# Changes to an antibody Fv against a PqqD family protein

The target is a PqqD family protein from Megasphaera massiliensis: MEYKVVYDWIKDKKPLNKALKSKDNQDLLIVCSSSLDIYYFNTTAALILKAANGKNTVDEIKKMFLMRFEVDESQLETDLVDTIRDLQWKNLIVLEA

The starting Fv, with heavy and light chains each numbered sequentially: VH: QVQLVQSGAELKKPGASVKLSCKASGYTSTDILISWVKQATGQGLEWIGEIFPQFDVTYYNEKFKGRATLTADKSTSTAYMELRSLRSEDSAVYFCARNNKRNGEIIWGTGTTVTVSS VL: DIQMTQSPSSLSASVGDRVTITCKASDHIYKSLAWYQQKPGQAPRLLISGASKLKTGVPSRFSGSGTGKDYTLTISSLQPEDFATYYCQQLNGWSLTFGGGTKVEIK

A model of the two together, with the target as the first chain:
């Protein structure tokens, strides 16, 4: 398990939301990717996408989550790595310098 | 200690806008999350939205999206809430709150009364 | 948005009574729930976070429990200073909704 290493690699990168469209529906964010795929996200991914403005680093997004949620920091880093990888795979974010 | 000083009472006509302020006084940390809450007379609490001033990120209750705008001025440690197209049901006390859910700290402002009447 | 249904809307009780207030979420909120106390003319006061985590300075007669969609605030022995209105708030969604409140009055 190399979550710490991966987090340290991405922590200074700036996620930028690349979704074509998004719409809130109850507790879910409905998102259309640039490849026209439709995805449904709950809170964590939805909040990352809403914070991914190309100006905030992954580490800054972590700080926002720590202010908003009662979560363990190490577990949050793991969750951010997993979620960011998933969003990249779905063409919904890019990580900029 | 930290206090949240809110702007004074507002009397407005229907259709007008109001911009409320919430200033942190005393020493504040760099990690600030400001929430806004509405409470109409004799009614419950209603979350309007929140802002992370350092990161320029806002989240809104869908009910208020399009009418409410949250902003902040980091140089003056002041958060703002603007509410447009006012109606009589917007008459309420509006609270700001600074919180950090990680450690469970929350500081409430004293509230600003907004009255909307013809 | 996750809706919070709080009950009862009001209750009358005597000093020393055990008081139970419930909140039901329209979807699972995974214990991301806070309880607040509010007295007339005052801002709310946080009592409990994480459904059950008592905040520093809050008397031990207050307790919270629950999982999934169903949450409870209990006051084991009501004191004169506990006559107030109580609100739950869910923190799981990106919209942070409150319950409708429970006014606890002197019988």
């Amino acid at each position: 398990m190399e979550y710490k290493v991966v987090y340290d690699w991405i922590k200074d990168k700036k996620p930028l939301n690349k979704a074509l469209k998004s719409k809130d529906n109850q507790d879910l964010l409905i998102v259309c990717s640039s490849s026209l795929d439709i995805y449904y996200f709950n809170t964590t991914a939805a909040l990352i996408l809403k914070a991914a403005n190309g100006k905030n680093t992954v580490d800054e997004i972590k700080k926002m989550f720590l202010m908003r949620f009662e979560v363990d920091e190490s577990q949050l880093e793991t969750d951010l790595v997993d979620t960011i990888r998933d969003l990249q795979w779905k063409n919904l974010i890019v990580l900029e310098a | 200690q930290v206090q949240l000083v809110q702007s004074g009472a507002e009397l407005k006509k229907p259709g007008a806008s109001v911009k409320l302020s919430c200033k942190a006084s005393g020493y504040t940390s760099t990690d600030i999350l400001i929430s806004w809450v509405k409470q109409a007379t004799g009614q419950g609490l209603e979350w309007i939205g929140e802002i992370f001033p350092q990161f320029d990120v806002t989240y809104y209750n869908e009910k208020f999206k399009g009418r409410a705008t949250l902003t902040a001025d980091k140089s003056t440690s002041t958060a703002y809430m603007e509410l447009r197209s006012l109606r009589s049901e917007d008459s309420a006390v509006y609270f700001c709150a600074r919180n950090n859910k990680r450690n469970g700290e929350i500081i409430w402002g004293t509230g600003t009364t907004v009255t909307v009447s013809s | 948005d996750i809706q919070m249904t709080q009950s009862p809307s009001s209750l009358s009780a005597s000093v020393g009574d055990r008081v139970t207030i419930t909140c039901k979420a329209s979807d699972h909120i995974y214990k991301s729930l806070a309880w607040y106390q509010q007295k007339p003319g005052q801002a709310p006061r946080l009592l409990i976070s994480g459904a059950s985590k008592l905040k520093t300075g809050v008397p031990s007669r207050f307790s919270g429990s629950g999982t999934g969609k169903d949450y409870t605030l209990t006051i084991s022995s009501l004191q004169p200073e506990d006559f107030a209105t109580y609100y739950c708030q869910q923190l799981n969604g990106w919209s942070l909704t409150f319950g409708g409140g429970t006014k606890v009055e002197i019988k």

All structures and shifts in binding described here are computed, not measured.

Mutant 1. Changing heavy I to K at position 32, F to M at 52 and R to Q at 102 is predicted to fall far short of the working design, initially the starting Fv. Heavy I32 only grazes target M67, but heavy F52 lies against target M64, M67 and R68, and heavy R102 touches target L66 and forms a salt bridge with E73. The mutant yields no reliable pose, so its contacts cannot be compared.

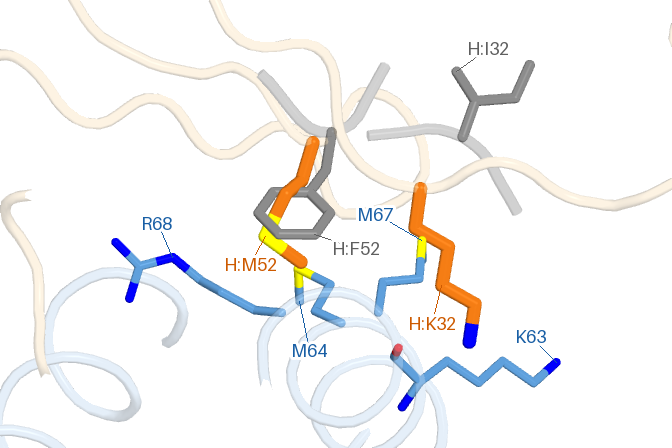
Heavy F to M at 52 and I to K at 32, overlaid on the earlier pose, with old side chains gray, new ones orange and target K63, M64, M67 and R68 blue. Dashes in these pictures mark polar contacts in a single prediction; only those that persist from model to model count as bonds in the text.

Mutant 2. Heavy L to I at position 33 likely wins on binding and is carried forward. Leucine touches target M67 and R68, while isoleucine here touches only M67. Heavy F55 and Y59 gain packing with target N56 and M64, respectively, as heavy K101 and R102 lose some contacts. Branching nearer the backbone may seat the loops differently.

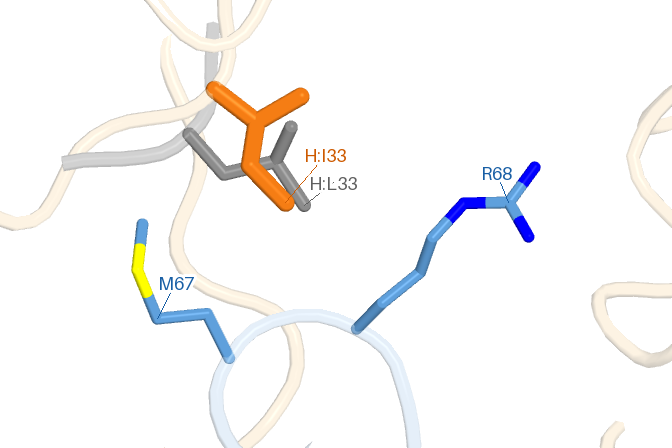
Heavy L to I at 33, beside target M67 and R68.

Mutant 3. Heavy I to T at position 33 is predicted to be detrimental and is dropped. Threonine hardly reaches target M67, and heavy K101 and R102 lose their backbone hydrogen bonds to that residue. A smaller, polar side chain probably makes a poor partner for the greasy methionine.

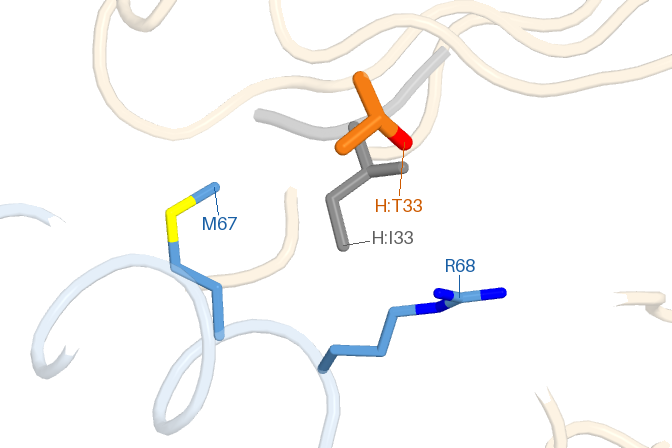
Heavy I to T at 33, beside target M67 and R68.

Mutant 4. With heavy I to V at position 33, F to Y at 52 and N to D at 100, the Fv is expected to associate less readily and is set aside. Heavy Y52 adds a hydrogen bond to target R68, but heavy V33 only brushes target M67, and heavy D100 has no steady contact. The backbone bonds to M67 vanish again, as with threonine, which suggests that position 33 needs bulk, although this mutant does not isolate it.

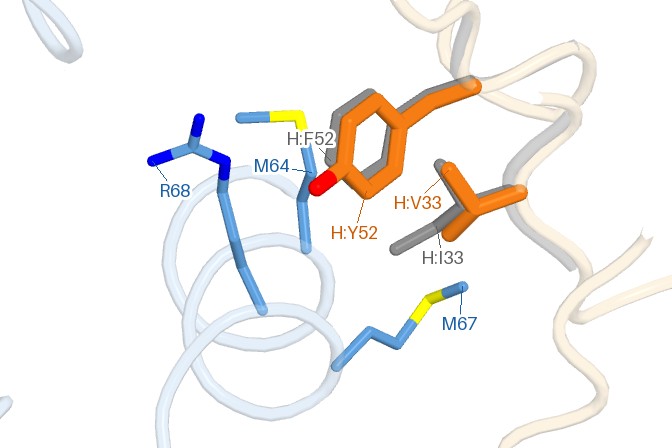
Heavy F to Y at 52 and I to V at 33, beside target M64, M67 and R68.

Mutant 5. Heavy N to G at position 99, heavy K to N at 101 and light W to Y at 94 make a better predicted binder, which becomes the working design. Light Y94 covers less of the target than tryptophan, but keeps L47, K50 and a backbone hydrogen bond to R68, and adds a hydrogen bond to K50. Heavy N101 preserves lysine's contacts with target M67 and R68, while heavy 99 has no steady contact either way. No single change can take the credit.

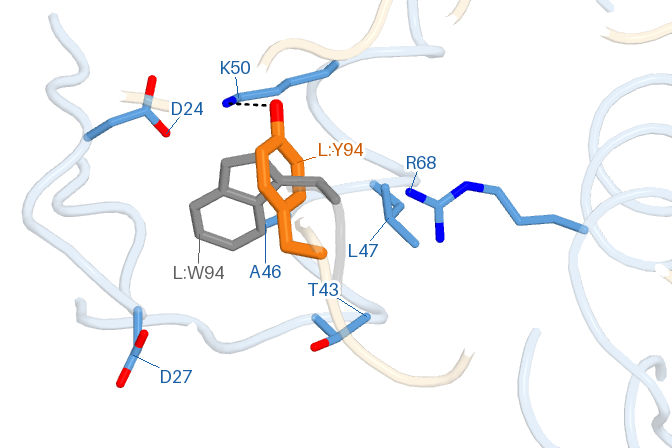
Light W to Y at 94, near target L47, K50 and R68.

Mutant 6. For light G to K at position 50, the prediction is neutral, and glycine stays. The lysine forms a salt bridge with target E70, which glycine only skims, but light K53 loses its own bridge to E70. One charge pair seems simply to replace another.

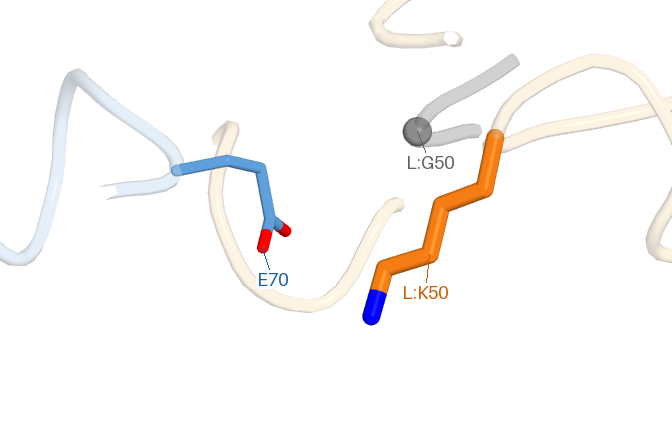
Light G to K at 50, beside target E70.

Mutant 7. Light G to K at position 93 roughly matches the working design in predicted binding and is not kept. Glycine's backbone hydrogen bond to target R68 gives way to a faint touch on T43. Elsewhere, gains at target K63 may offset losses at L47, M67 and R68.

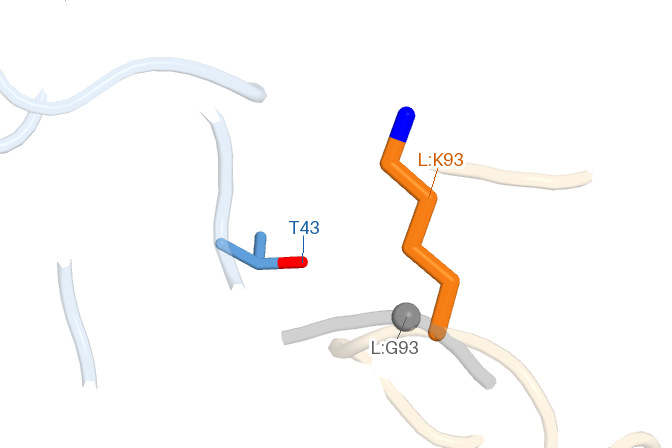
Light G to K at 93, beside target T43.

Mutant 8. Heavy D to G at position 31, E to Y at 50 and Y to L at 59 likely lose heavily on binding and are discarded. Heavy 31 remains marginal. Heavy Y50 hydrogen-bonds to target R68 but cannot supply glutamate's salt bridge. Heavy L59 still touches target L47, but gives up the hydrogen bond to its backbone and the packing with K50 and M64. Either loss could contribute.

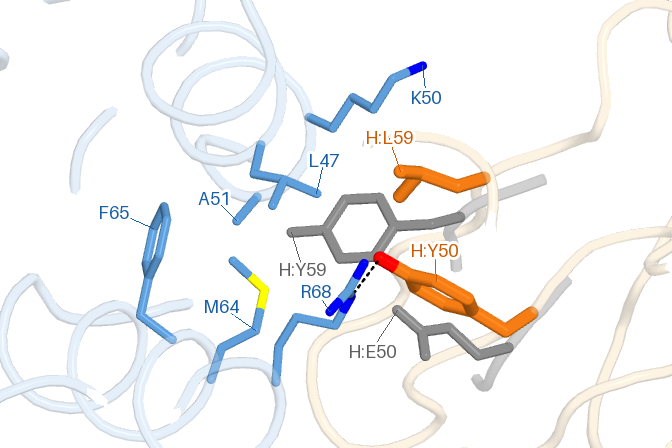
Heavy Y to L at 59 and E to Y at 50, near target L47, K50, M64 and R68.

Mutant 9. Heavy Y to E at position 59, light G to N at 50 and light Y to D at 94 are predicted to be strongly detrimental and are rejected. Heavy E59 gains a salt bridge to target K50, light N50 hydrogen-bonds to target E70, and light D94 turns to target T43. However, both rings that covered target L47 and K50 are gone. Acids may be costly beside that leucine, since burying a charge strips it of water.

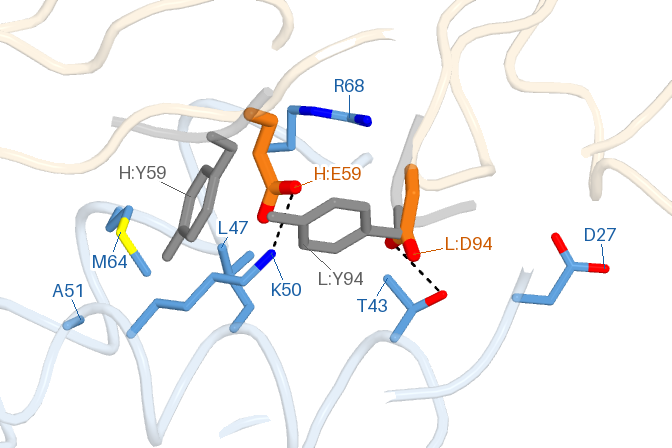
Heavy Y to E at 59 and light Y to D at 94, near target T43, L47 and K50.

Mutant 10. With heavy F to L at position 55, heavy R to Y at 102 and light K to G at 31, the Fv is expected to associate far less readily and is dropped. Heavy L55 retains target N56 and M64 but no longer reaches E60 or M67. Heavy Y102 loses arginine's hydrogen bonds to the backbone of target F69 and V71, and light G31 loses a faint contact with target E70. The reduced coverage at heavy 55 is a plausible, unisolated cause.

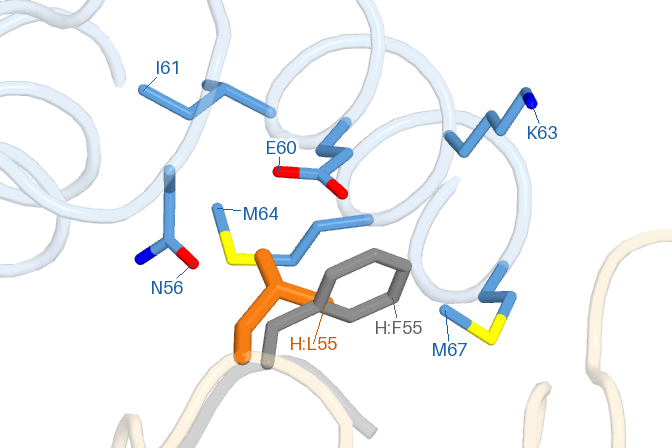
Heavy F to L at 55, near target N56, E60, M64 and M67.

Mutant 11. Heavy E to K at position 50, heavy V to D at 57 and light L to E at 91 make a far poorer predicted binder, which is not kept. The Fv docks differently: heavy D57 pairs with target K21, while heavy K50 and light E91 graze target L36. In the old pose, the lysine would face positively charged target R68 and the aspartate nonpolar A51 and M64, mismatches that may explain the move.

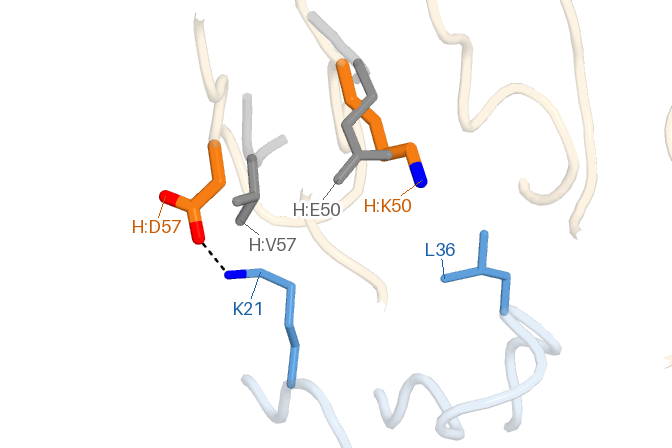
Heavy V to D at 57 and E to K at 50, near target K21 and L36, with the old binder overlaid on the new pose.

Mutant 12. For heavy Y to V at position 59, light Y to N at 30 and light G to K at 93, the prediction is favorable, and all are carried forward. Heavy V59 trades tyrosine's broad contacts for a slight touch on target L47. Light N30 now skims target E70, and light K93 rests against target D27. The contacts do not explain the gain, and light K93 alone was neutral, but the ring at heavy 59 appears dispensable.

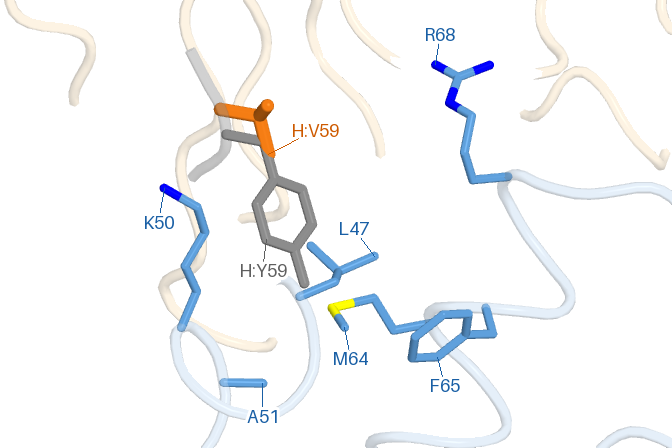
Heavy Y to V at 59, near target L47, K50 and M64.

Mutant 13. Heavy N to R at position 101, heavy R to K at 102 and light N to Y at 92 roughly match the working design in predicted binding and are left out. Heavy R101 exchanges a hydrogen bond to target R68 for packing there and a backbone bond to M67. Heavy K102 loosens from target L66, and light 92 stays peripheral. These shifts may cancel.

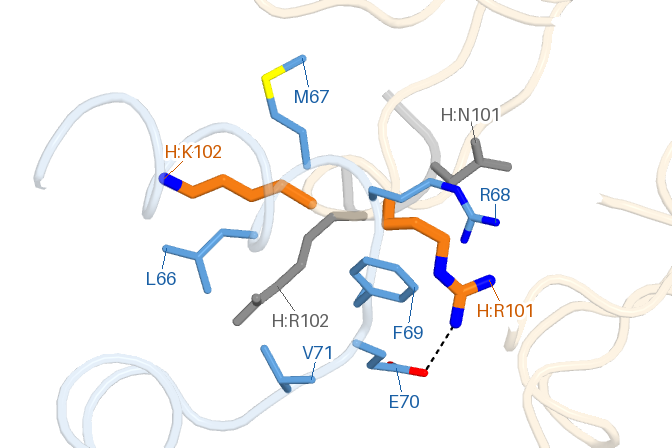
Heavy N to R at 101 and R to K at 102, near target L66, M67 and R68.

Mutant 14. Heavy I to P at position 33, F to W at 55 and N to Y at 100 likely lose heavily on binding and are discarded. All the original residues touch target M67, and the mutant has no dependable pose. Proline may distort the backbone, or the larger rings may crowd the site.

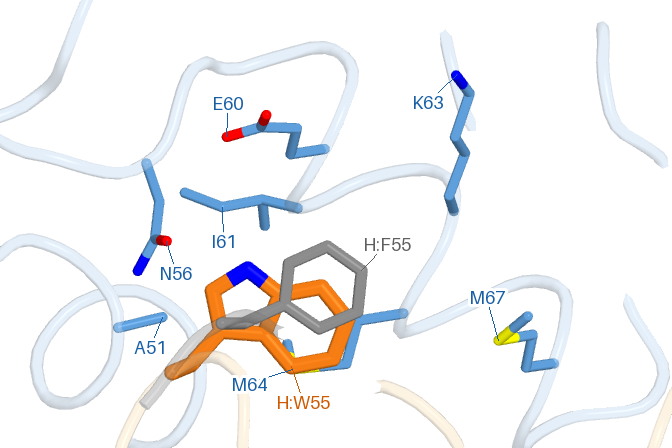
Heavy F to W at 55, near target N56, E60, M64 and M67.

Mutant 15. Heavy E to D at position 50 is predicted to be neutral, so glutamate stays. The shorter acid keeps the salt bridge to target R68, and light Y94 gains contacts with that arginine. Charge seems to matter more here than length.

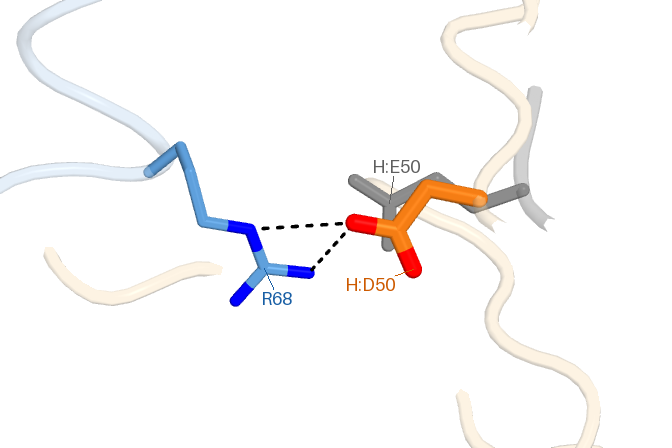
Heavy E to D at 50, beside target R68.

Mutant 16. With heavy F to V at position 52, the Fv is expected to associate far less readily, so phenylalanine stays. Its ring lies against target M64 and R68, whereas valine scarcely reaches M64 and M67. The smaller side chain probably leaves a gap.

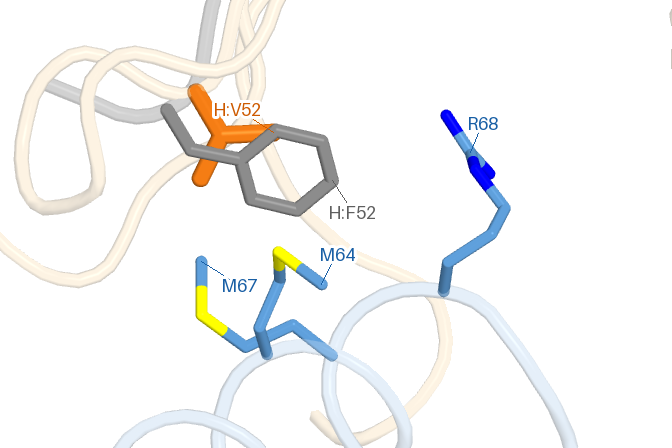
Heavy F to V at 52, beside target M64, M67 and R68.

Mutant 17. Heavy V to A at position 57 makes a far poorer predicted binder and is rejected. Valine spans target K50, A51 and M64, while alanine reaches only A51. Removing just two methyl groups apparently costs important nonpolar packing.

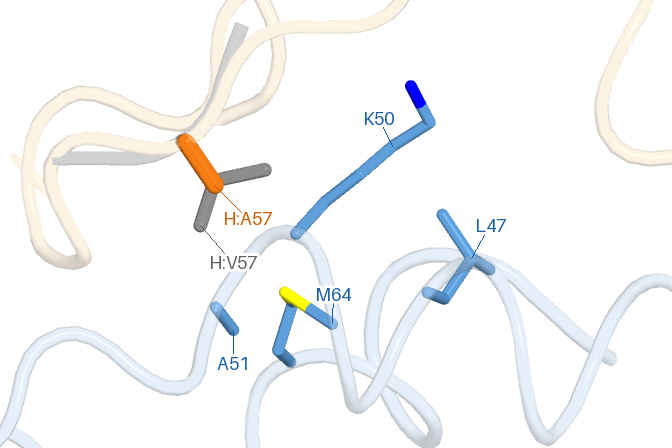
Heavy V to A at 57, near target K50, A51 and M64.

Mutant 18. For heavy R to H at position 102, the prediction is neutral, and arginine stays. Histidine gives up packing with target L66 and only brushes F69 and E70, suggesting that this contact contributes little in the working design.

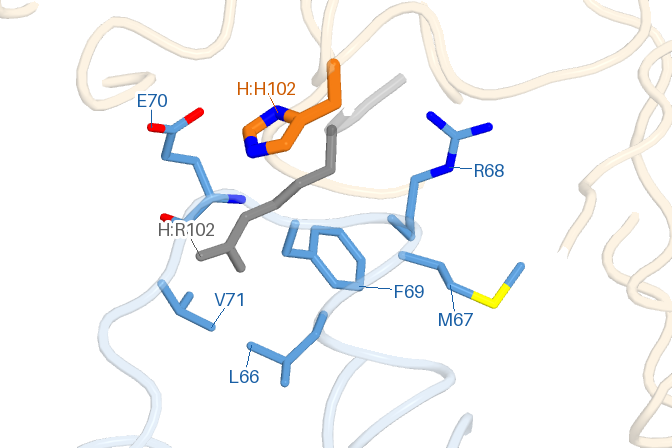
Heavy R to H at 102, near target L66, F69 and E70.

The best design is mutant 12, which also carries the changes from mutants 2 and 5. It has a confidently modelled interface and is predicted to bind far better than the starting Fv: VH: QVQLVQSGAELKKPGASVKLSCKASGYTSTDIIISWVKQATGQGLEWIGEIFPQFDVTVYNEKFKGRATLTADKSTSTAYMELRSLRSEDSAVYFCARGNNRNGEIIWGTGTTVTVSS VL: DIQMTQSPSSLSASVGDRVTITCKASDHINKSLAWYQQKPGQAPRLLISGASKLKTGVPSRFSGSGTGKDYTLTISSLQPEDFATYYCQQLNKYSLTFGGGTKVEIK

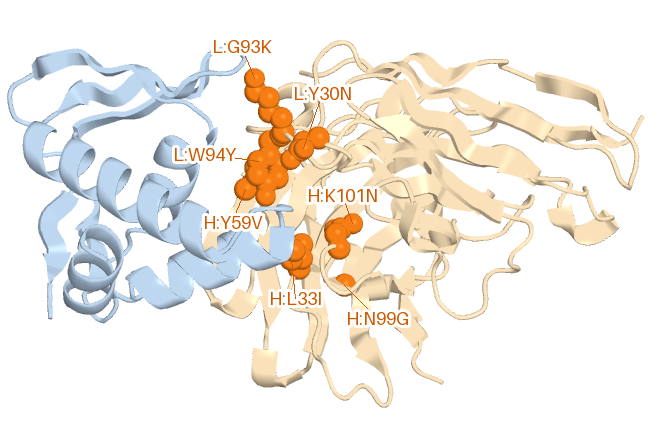
The final complex, with the target pale blue, the binder pale orange and side chains that differ from the start as orange spheres.

The predictions favor a binder that covers the target's helical face around A51, M64 and M67 with well-fitted nonpolar side chains: isoleucine at heavy 33, phenylalanine at heavy 52 and 55, and valine at heavy 57. Single changes support this at 33, 52 and 57, while the case for 55 rests on contacts and combined changes. Target R68 appears to want an acid at heavy 50, either glutamate or aspartate. Tyrosine at light 94 belongs to a favored combination, and heavy 102 and light 50 and 93 tolerate some variety.

The predictions argue against shrinking the central nonpolar side chains and, less directly, against removing R68's acidic partner or placing acids beside target L47 and A51. Extra salt bridges at the rim bring no evident gain by themselves.